The target was a partial phage integrase from Parasynechococcus marenigrum, possibly a single domain of the protein: MRKSGVVRMPQTSLNDSQVRALQAGPKRSTHALGNSLLLVVEPALKGGSKRFVGRYRFPPGRSGKQKEYSLGVYGRGHGQLTLKEARDTWTKIRAWGLDSGEDLHVYKQSVLPA

The starting design was a 68-residue minibinder: QEEEEEELEERMRRARNEVFRERFAEEMRRRGRESFSRDELLDLFVEGFRRFAGSAEARRAMAAAAAQ

Predicted starting complex, target first:
């Protein structure tokens, strides 16, 4: 109730209730979350998982190549991301990439489990 | 000429980043990577990279790559 008067997301950005309600179909679908962050829903036959993917440019700036960074799977389980966690993580990773001038995959390569 | 300089800088940064990844992996093994949340790992990475990028070890790695 209280949230209706405080913060408004753009019409094209999903909120948590909308993300939770998304249904997998016969084809992969993508849904905007704002800030170049996407929710990807895999086809039902492939399990229908919901994954967060961020789009960015590398090197930074208009001349950079467009790239995608997979943040992880939507959910509340260990190793999974809530919508808030995905947005917060994406903001931090993007900021690091801009500040350092490095490809975001350097972070992923550094933290992957052995 | 400018392309050669850009290629050299990229090689230097890549060498530095390789050393950092090795150091970070060693630190995570020592502390137990499984004991950290995603947010903790990201914060450790960001701060660790910032500290390393300004370190003598980073400068040595970059200088060695430049001398190839």
């Amino acid at each position: 109730m209280r949230k209706s008067g405080v913060v408004r997301m753009p019409q094209t950005s999903l909120n948590d209730s909308q993300v939770r309600a998304l249904q997998a179909g016969p084809k992969r679908s993508t849904h905007a979350l704002g800030n170049s962050l996407l929710l990807v829903v895999e086809p039902a036959l492939k399990g229908g998982s919901k994954r967060f993917v961020g789009r960015y440019r590398f090197p930074p700036g208009r001349s950079g190549k467009q790239k995608e960074y997979s943040l992880g799977v939507y959910g509340r389980g260990h190793g999974q991301l809530t919508l808030k966690e995905a947005r917060d993580t994406w903001t931090k990773i993007r900021a690091w990439g801009l500040d350092s001038g490095e490809d975001l995959h350097v972070y992923k390569q550094s933290v992957l489990p052995a | 000429q400018e392309e050669e300089e850009e290629e050299l800088e990229e090689r230097m940064r890549r060498a530095r980043n390789e050393v950092f990844r090795e150091r970070f992996a060693e630190e995570m093994r020592r502390r137990g990577r499984e004991s950290f949340s995603r947010d903790e790992l990201l914060d450790l990475f960001v701060e660790g990279f910032r500290r390393f990028a300004g370190s003598a070890e980073a400068r040595r790695a970059m200088a060695a790559a430049a001398a190839q």

The site lay mostly on the target's helices and neighbouring loops. The binder's first helix faced target Glu102, Gln109 and Ser110, and the loop after it reached target Val111 and Pro113. Its second helix ran from target Gly79, Leu81 and Glu85, past Thr89, Lys92, Ile93 and Tyr107, to Trp96 and Ser100.

All structures were computed, and every verdict on binding was a prediction from the modelled interface, never a measurement. Each mutant was built on and compared with the template, the best design up to that point.

## Mutant 1: positions 17 and 21

The edits were asparagine 17 to arginine and arginine 21 to serine. Binder Asn17 had hydrogen-bonded to target Glu102, while Arg21 lay against target Gln109 and Ser110. The pair was expected to weaken binding greatly. The mutant could not be placed reliably on the target. Arginine may have been too long for position 17, or serine too short for position 21.

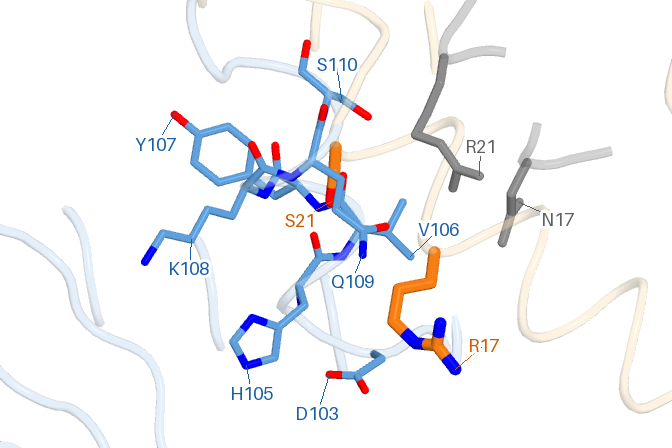
Asparagine 17 to arginine and arginine 21 to serine, overlaid on the template's pose near target Tyr107, Gln109 and Ser110, with old side chains gray, new ones orange and target residues blue. These views use one predicted model apiece and draw its polar contacts as dashes; the text counts only contacts that most of the models share.

## Mutant 2: position 17

Asparagine 17 to glutamate replaced the binder's hydrogen-bond partner for target Glu102. My guess from the model was that this weakened binding severely. No dependable pose emerged. Glutamate lacks the amide's hydrogen-bond donor, and it probably brought one negative charge up against another.

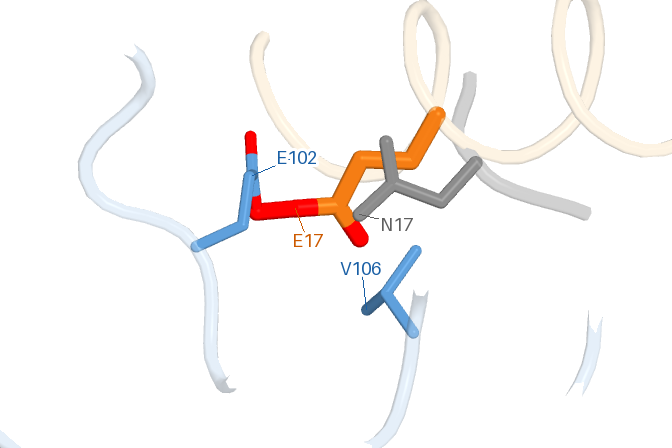
Asparagine 17 to glutamate, with target Glu102 and Val106.

## Mutant 3: position 43

Aspartate 43 to proline changed a second-helix residue that had formed a salt bridge with target Lys92. With this edit, the binder was predicted to grip the target worse. Its placement became uncertain. Proline has no charge to offer the lysine and tends to kink a helix, and either could have been responsible.

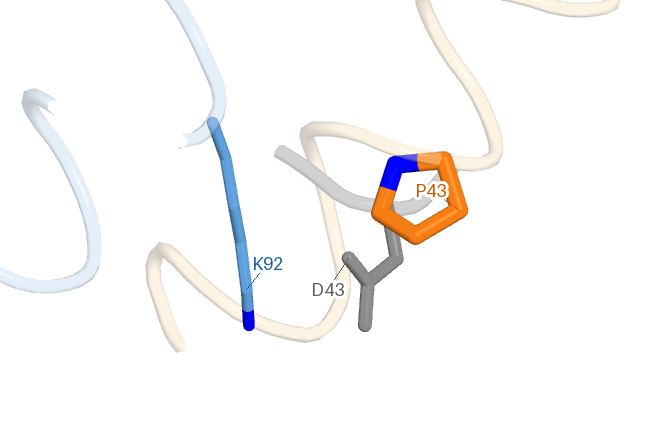
Aspartate 43 to proline, with target Lys92.

## Mutant 4: positions 33 and 38

The edits were arginine 33 to tryptophan and arginine 38 to aspartate. Binder Arg33 had hydrogen-bonded to the backbone of target Val111 and rested on Pro113. Arg38 had bonded to the target's Gly79 backbone, lain against Leu81 and paired with Glu85. These edits were expected to weaken binding sharply. The model settled on no clear arrangement. Reversing the charge beside target Glu85 was a plausible cause, though this mutant could not separate the edits.

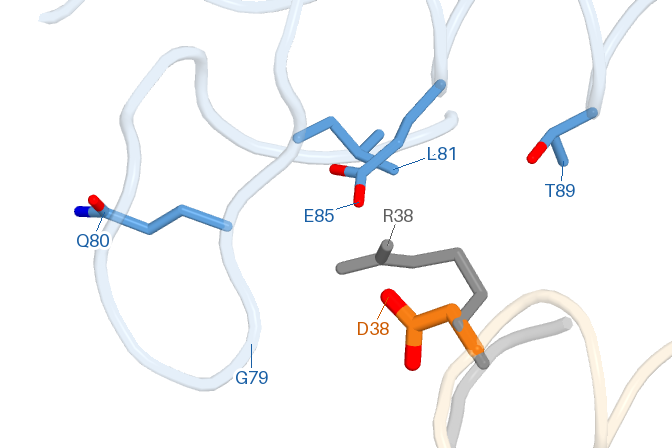
Arginine 38 to aspartate, overlaid on the template's pose near target Gly79, Leu81 and Glu85.

## Mutant 5: positions 16 and 38

Arginine 16 to lysine came with arginine 38 to glutamate. The old side chains had formed salt bridges with target Glu102 and Glu85, respectively. My guess was that the pair weakened binding badly. Again there was no trustworthy pose. Lysine preserved the positive charge, so suspicion fell mainly on placing another acid near target Glu85.

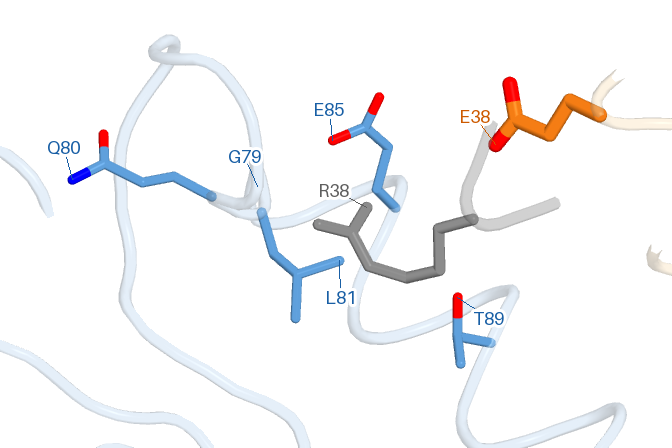
Arginine 38 to glutamate, overlaid on the template's pose near target Gly79, Leu81 and Glu85.

## Mutant 6: positions 8 and 33

The edits were leucine 8 to valine and arginine 33 to tryptophan. Binder Leu8 had made no lasting contact, while Arg33 had met target Val111 and Pro113. With these edits, the modelled binder gripped the target far better, and it became the template.

Val8 stayed clear of the target, and Trp33 packed against target Val111 and Pro113, giving up the backbone hydrogen bond. Binder Arg16 and Asn17 both gained hydrogen bonds to the target's Ser100 backbone, and Asn17 also nestled against Glu102. Arg16 lost its salt bridge, and Arg21 left target Gln109 and Ser110. A broad ring plausibly suited the nonpolar valine and proline, although neither edit was tested alone. The result also pointed to Asp38 as the trouble in mutant 4.

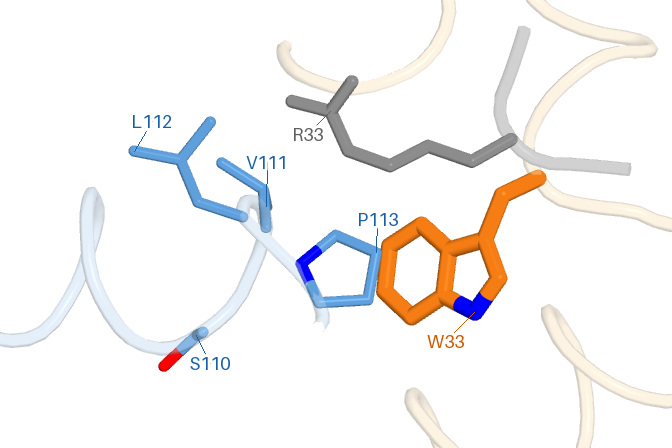
Arginine 33 to tryptophan, with target Ser110, Val111, Leu112 and Pro113.

## Mutant 7: positions 16 and 39

Arginine 16 to glutamate was paired with aspartate 39 to alanine. Binder Arg16 had bonded to the target's Ser100 backbone, and Asp39 had sat near the like charge of target Glu85. The edits were expected to weaken binding considerably. Neither new residue kept a steady contact, and binder Arg38 slipped off target Leu81. Glu16 could not donate the lost hydrogen bond and may have been repelled by target Asp99 and Glu102, outweighing any relief at position 39.

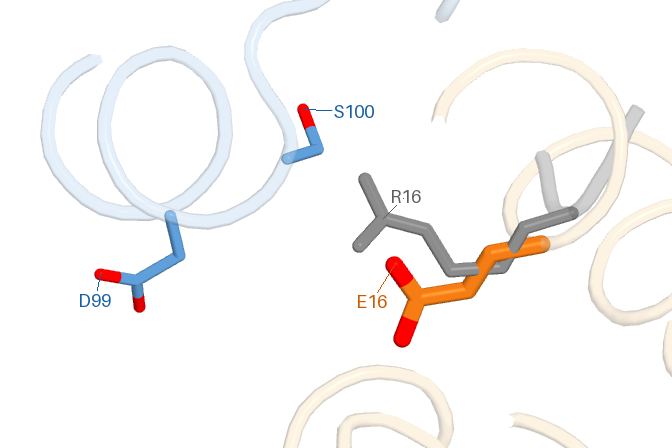
Arginine 16 to glutamate, with target Asp99 and Ser100.

## Mutant 8: position 42

Leucine 42 to tyrosine altered a binder residue tucked against target Thr89, Lys92 and Tyr107. My guess was that it weakened binding drastically. The model found no convincing fit. A rigid ring tipped with a hydroxyl was probably too large and polar for the space that leucine had filled.

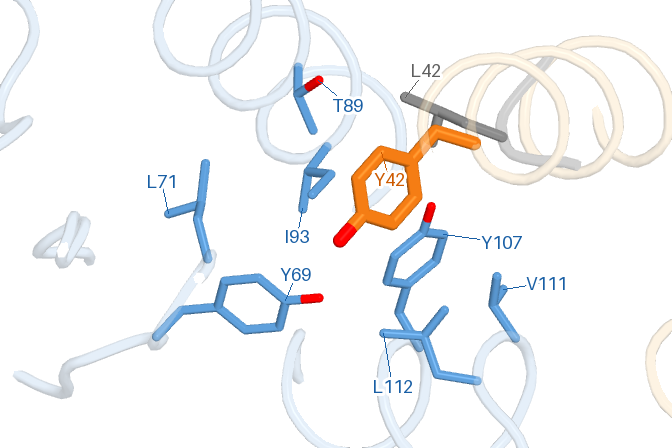
Leucine 42 to tyrosine, with target residues including Thr89, Ile93 and Tyr107.

## Mutant 9: position 26

Glutamate 26 to alanine changed a first-helix residue with no regular target contact. With this edit, the binder was predicted to grip the target better, and it became the template. Ala26 made no steady contact either, so the interface did not explain the gain. Alanine's strong preference for helices may have helped.

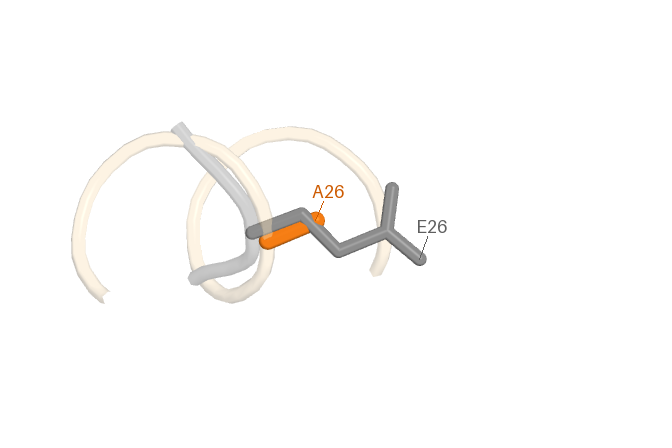
Glutamate 26 to alanine, with no target residue near enough to be drawn.

## Mutant 10: positions 23 and 39

The edits were arginine 23 to lysine and aspartate 39 to glutamine. Binder Arg23 had not engaged the target, and Asp39 had been close to target Glu85. The pair was expected to leave binding about as it was, and neither edit was kept. Lys23 remained out of contact, while Gln39 hydrogen-bonded to target Thr89. Swapping a like charge for a hydrogen bond looked helpful, but the benefit may have been small or offset by Lys23.

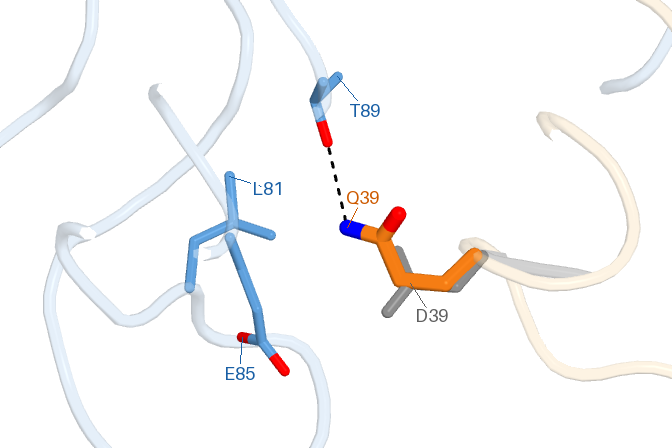
Aspartate 39 to glutamine, with target Leu81, Glu85 and Thr89.

## Mutant 11: position 17

Asparagine 17 to aspartate changed the binder residue that bonded to target Glu102 and the Ser100 backbone. My guess was that it weakened binding greatly. No reliable complex was modelled. The two side chains are nearly the same shape, so the likely cause was chemical: a hydrogen-bond donor had become a negative charge beside target Glu102.

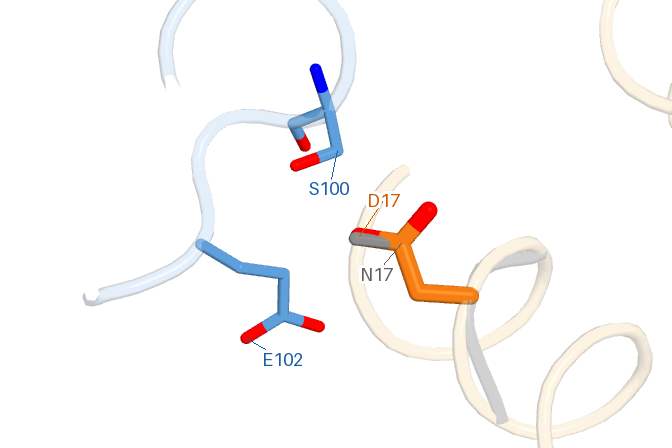
Asparagine 17 to aspartate, overlaid on the template's pose near target Ser100 and Glu102.

## Mutant 12: positions 42 and 49

Leucine 42 to lysine came with phenylalanine 49 to leucine. Binder Leu42 had packed among target Thr89, Lys92, Ile93 and Tyr107, with a backbone hydrogen bond to Tyr107. Phe49 had covered target Trp96, Asp99 and Ser100. With these edits, the binder was predicted to grip far worse. Its position on the target was unresolved. Lys42 would have brought charge into a largely nonpolar spot beside target Lys92, and Leu49 offered less surface to Trp96, so both were suspects.

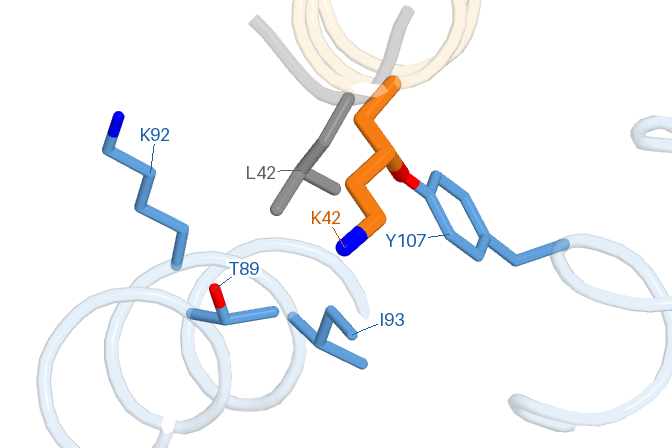
Leucine 42 to lysine, with target Thr89, Lys92, Ile93 and Tyr107.

## Mutant 13: positions 38 and 46

The edits were arginine 38 to isoleucine and valine 46 to glutamate. In this template, binder Arg38 had bonded to the target's Gln80 backbone and leaned on Leu81, while Val46 only grazed target Lys92 and Trp96. The edits were expected to weaken binding severely. No credible pose resulted. Isoleucine, like the acids tried at position 38, lacked arginine's reach and hydrogen-bond donors, though a charge beside target Trp96 could also have hurt.

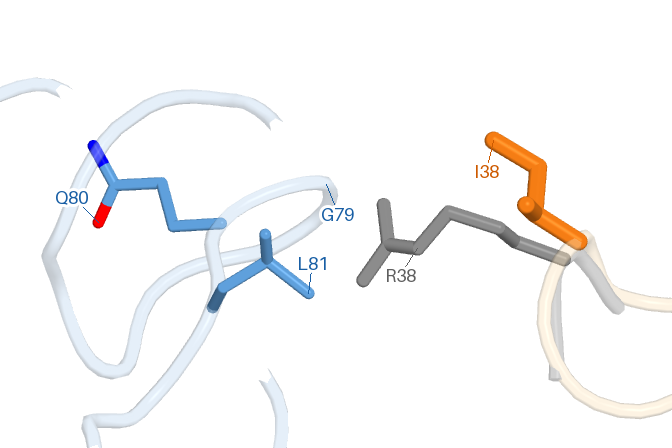
Arginine 38 to isoleucine, overlaid on the template's pose near target Gly79, Gln80 and Leu81.

## Mutant 14: positions 13 and 17

Arginine 13 to tyrosine accompanied asparagine 17 to glutamine. Binder Arg13 had only brushed target Ser100, whereas Asn17 had bonded to both Ser100 and Glu102. My guess was that the pair weakened binding sharply. The model could not place this mutant with confidence. Glutamine kept the amide but lengthened the side chain, suggesting that reach mattered at position 17 as well as charge, although Tyr13 may have contributed.

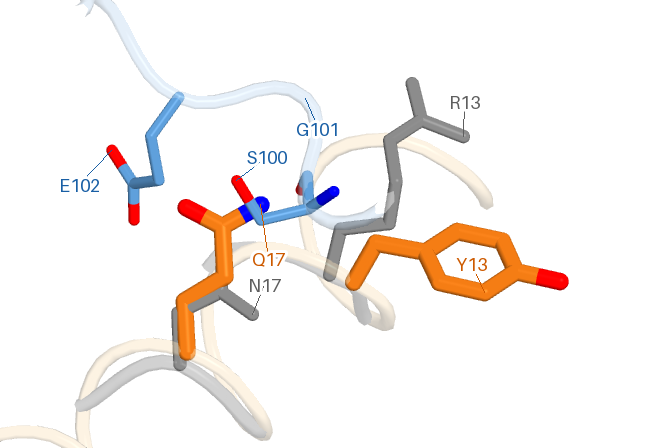
Asparagine 17 to glutamine and arginine 13 to tyrosine, overlaid on the template's pose near target Ser100, Gly101 and Glu102.

## Mutant 15: positions 33 and 49

The edits were tryptophan 33 to arginine and phenylalanine 49 to glutamine. Binder Trp33 had rested on target Val111 and Pro113, and Phe49 on target Trp96, Asp99 and Ser100. With these edits, the binder was predicted to grip much worse. No well-defined pose remained. Arg33 had been compatible with a pose in the starting design, which hinted that losing the ring against target Trp96 added to the damage.

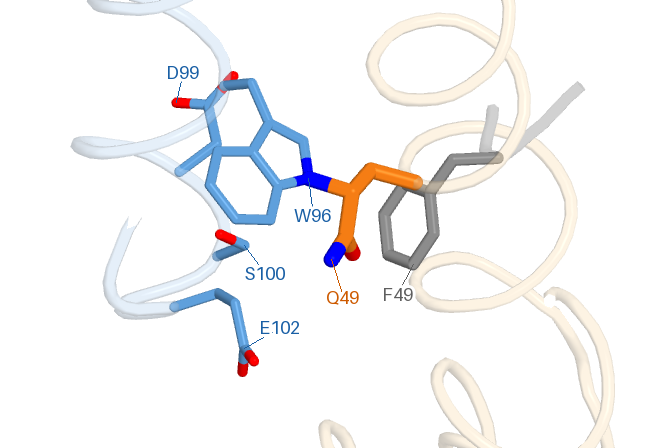
Phenylalanine 49 to glutamine, with target Trp96, Asp99, Ser100 and Glu102.

## Mutant 16: positions 25 and 39

Alanine 25 to arginine was combined with aspartate 39 to glutamine. Binder Ala25 had made no persistent contact, and Asp39 had faced the like charge of target Glu85. The pair was expected to improve binding, and both edits were kept.

Arg25 hydrogen-bonded to the backbone of target Gln109, Ser110 and Leu112. Gln39 lay against target Glu85 and bonded to Thr89, and binder Trp33 gained contact with target Leu112. Arginine is well suited to the exposed carbonyls where a helix ends. Since Gln39 had brought no clear gain in mutant 10, Arg25 seemed the likelier contributor, but it was never tested alone.

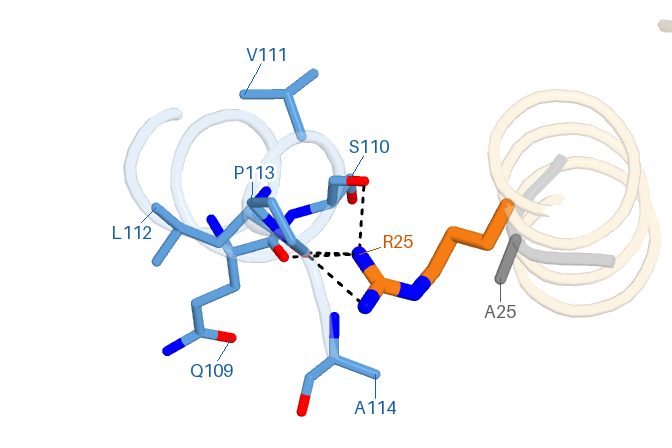
Alanine 25 to arginine, with the target stretch from Gln109 to Ala114.

## The final design

Mutant 16 was the best design overall, with a confidently modelled interface and far better predicted binding than the start. It carried the new residues Val8, Arg25, Ala26, Trp33 and Gln39.

Its sequence was: QEEEEEEVEERMRRARNEVFRERFRAEMRRRGWESFSRQELLDLFVEGFRRFAGSAEARRAMAAAAAQ

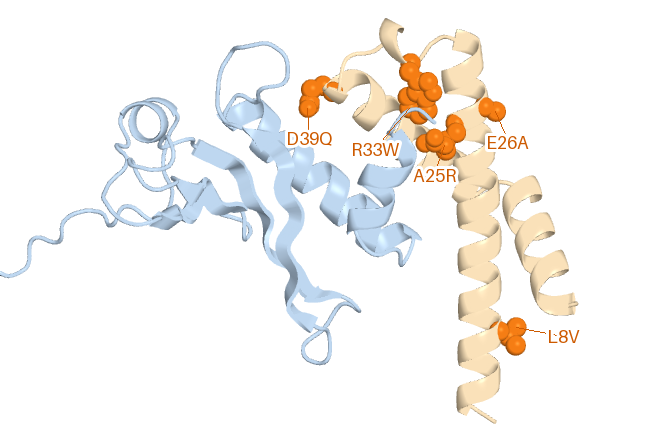
The whole final complex, with the target pale blue, the binder pale orange and the side chains that differ from the start as orange spheres.

## What this target wanted

The predictions favored a nonpolar centre on the binder's second helix: a leucine at position 42 against target Thr89, Ile93 and Tyr107, and an aromatic ring at 49 against target Trp96. Binder Phe45 also packed there, though it was never varied. In the loop, they favored tryptophan at 33, across target Val111, Leu112 and Pro113.

Around that centre, they favored hydrogen-bond donors of suitable length. Binder Asn17, whose short, neutral amide met target Ser100 and Glu102, had the clearest support. Arginines at 16, 25 and 38 reached the target's backbone, though evidence for each came from paired edits. Asp43 paired with target Lys92, and glutamine was acceptable at 39.

The predictions argued against acids at binder positions 16, 17 and 38, which faced an already acidic surface. They also disfavored a bulky or charged residue at 42, proline at 43 and, less certainly, losing the ring at 49.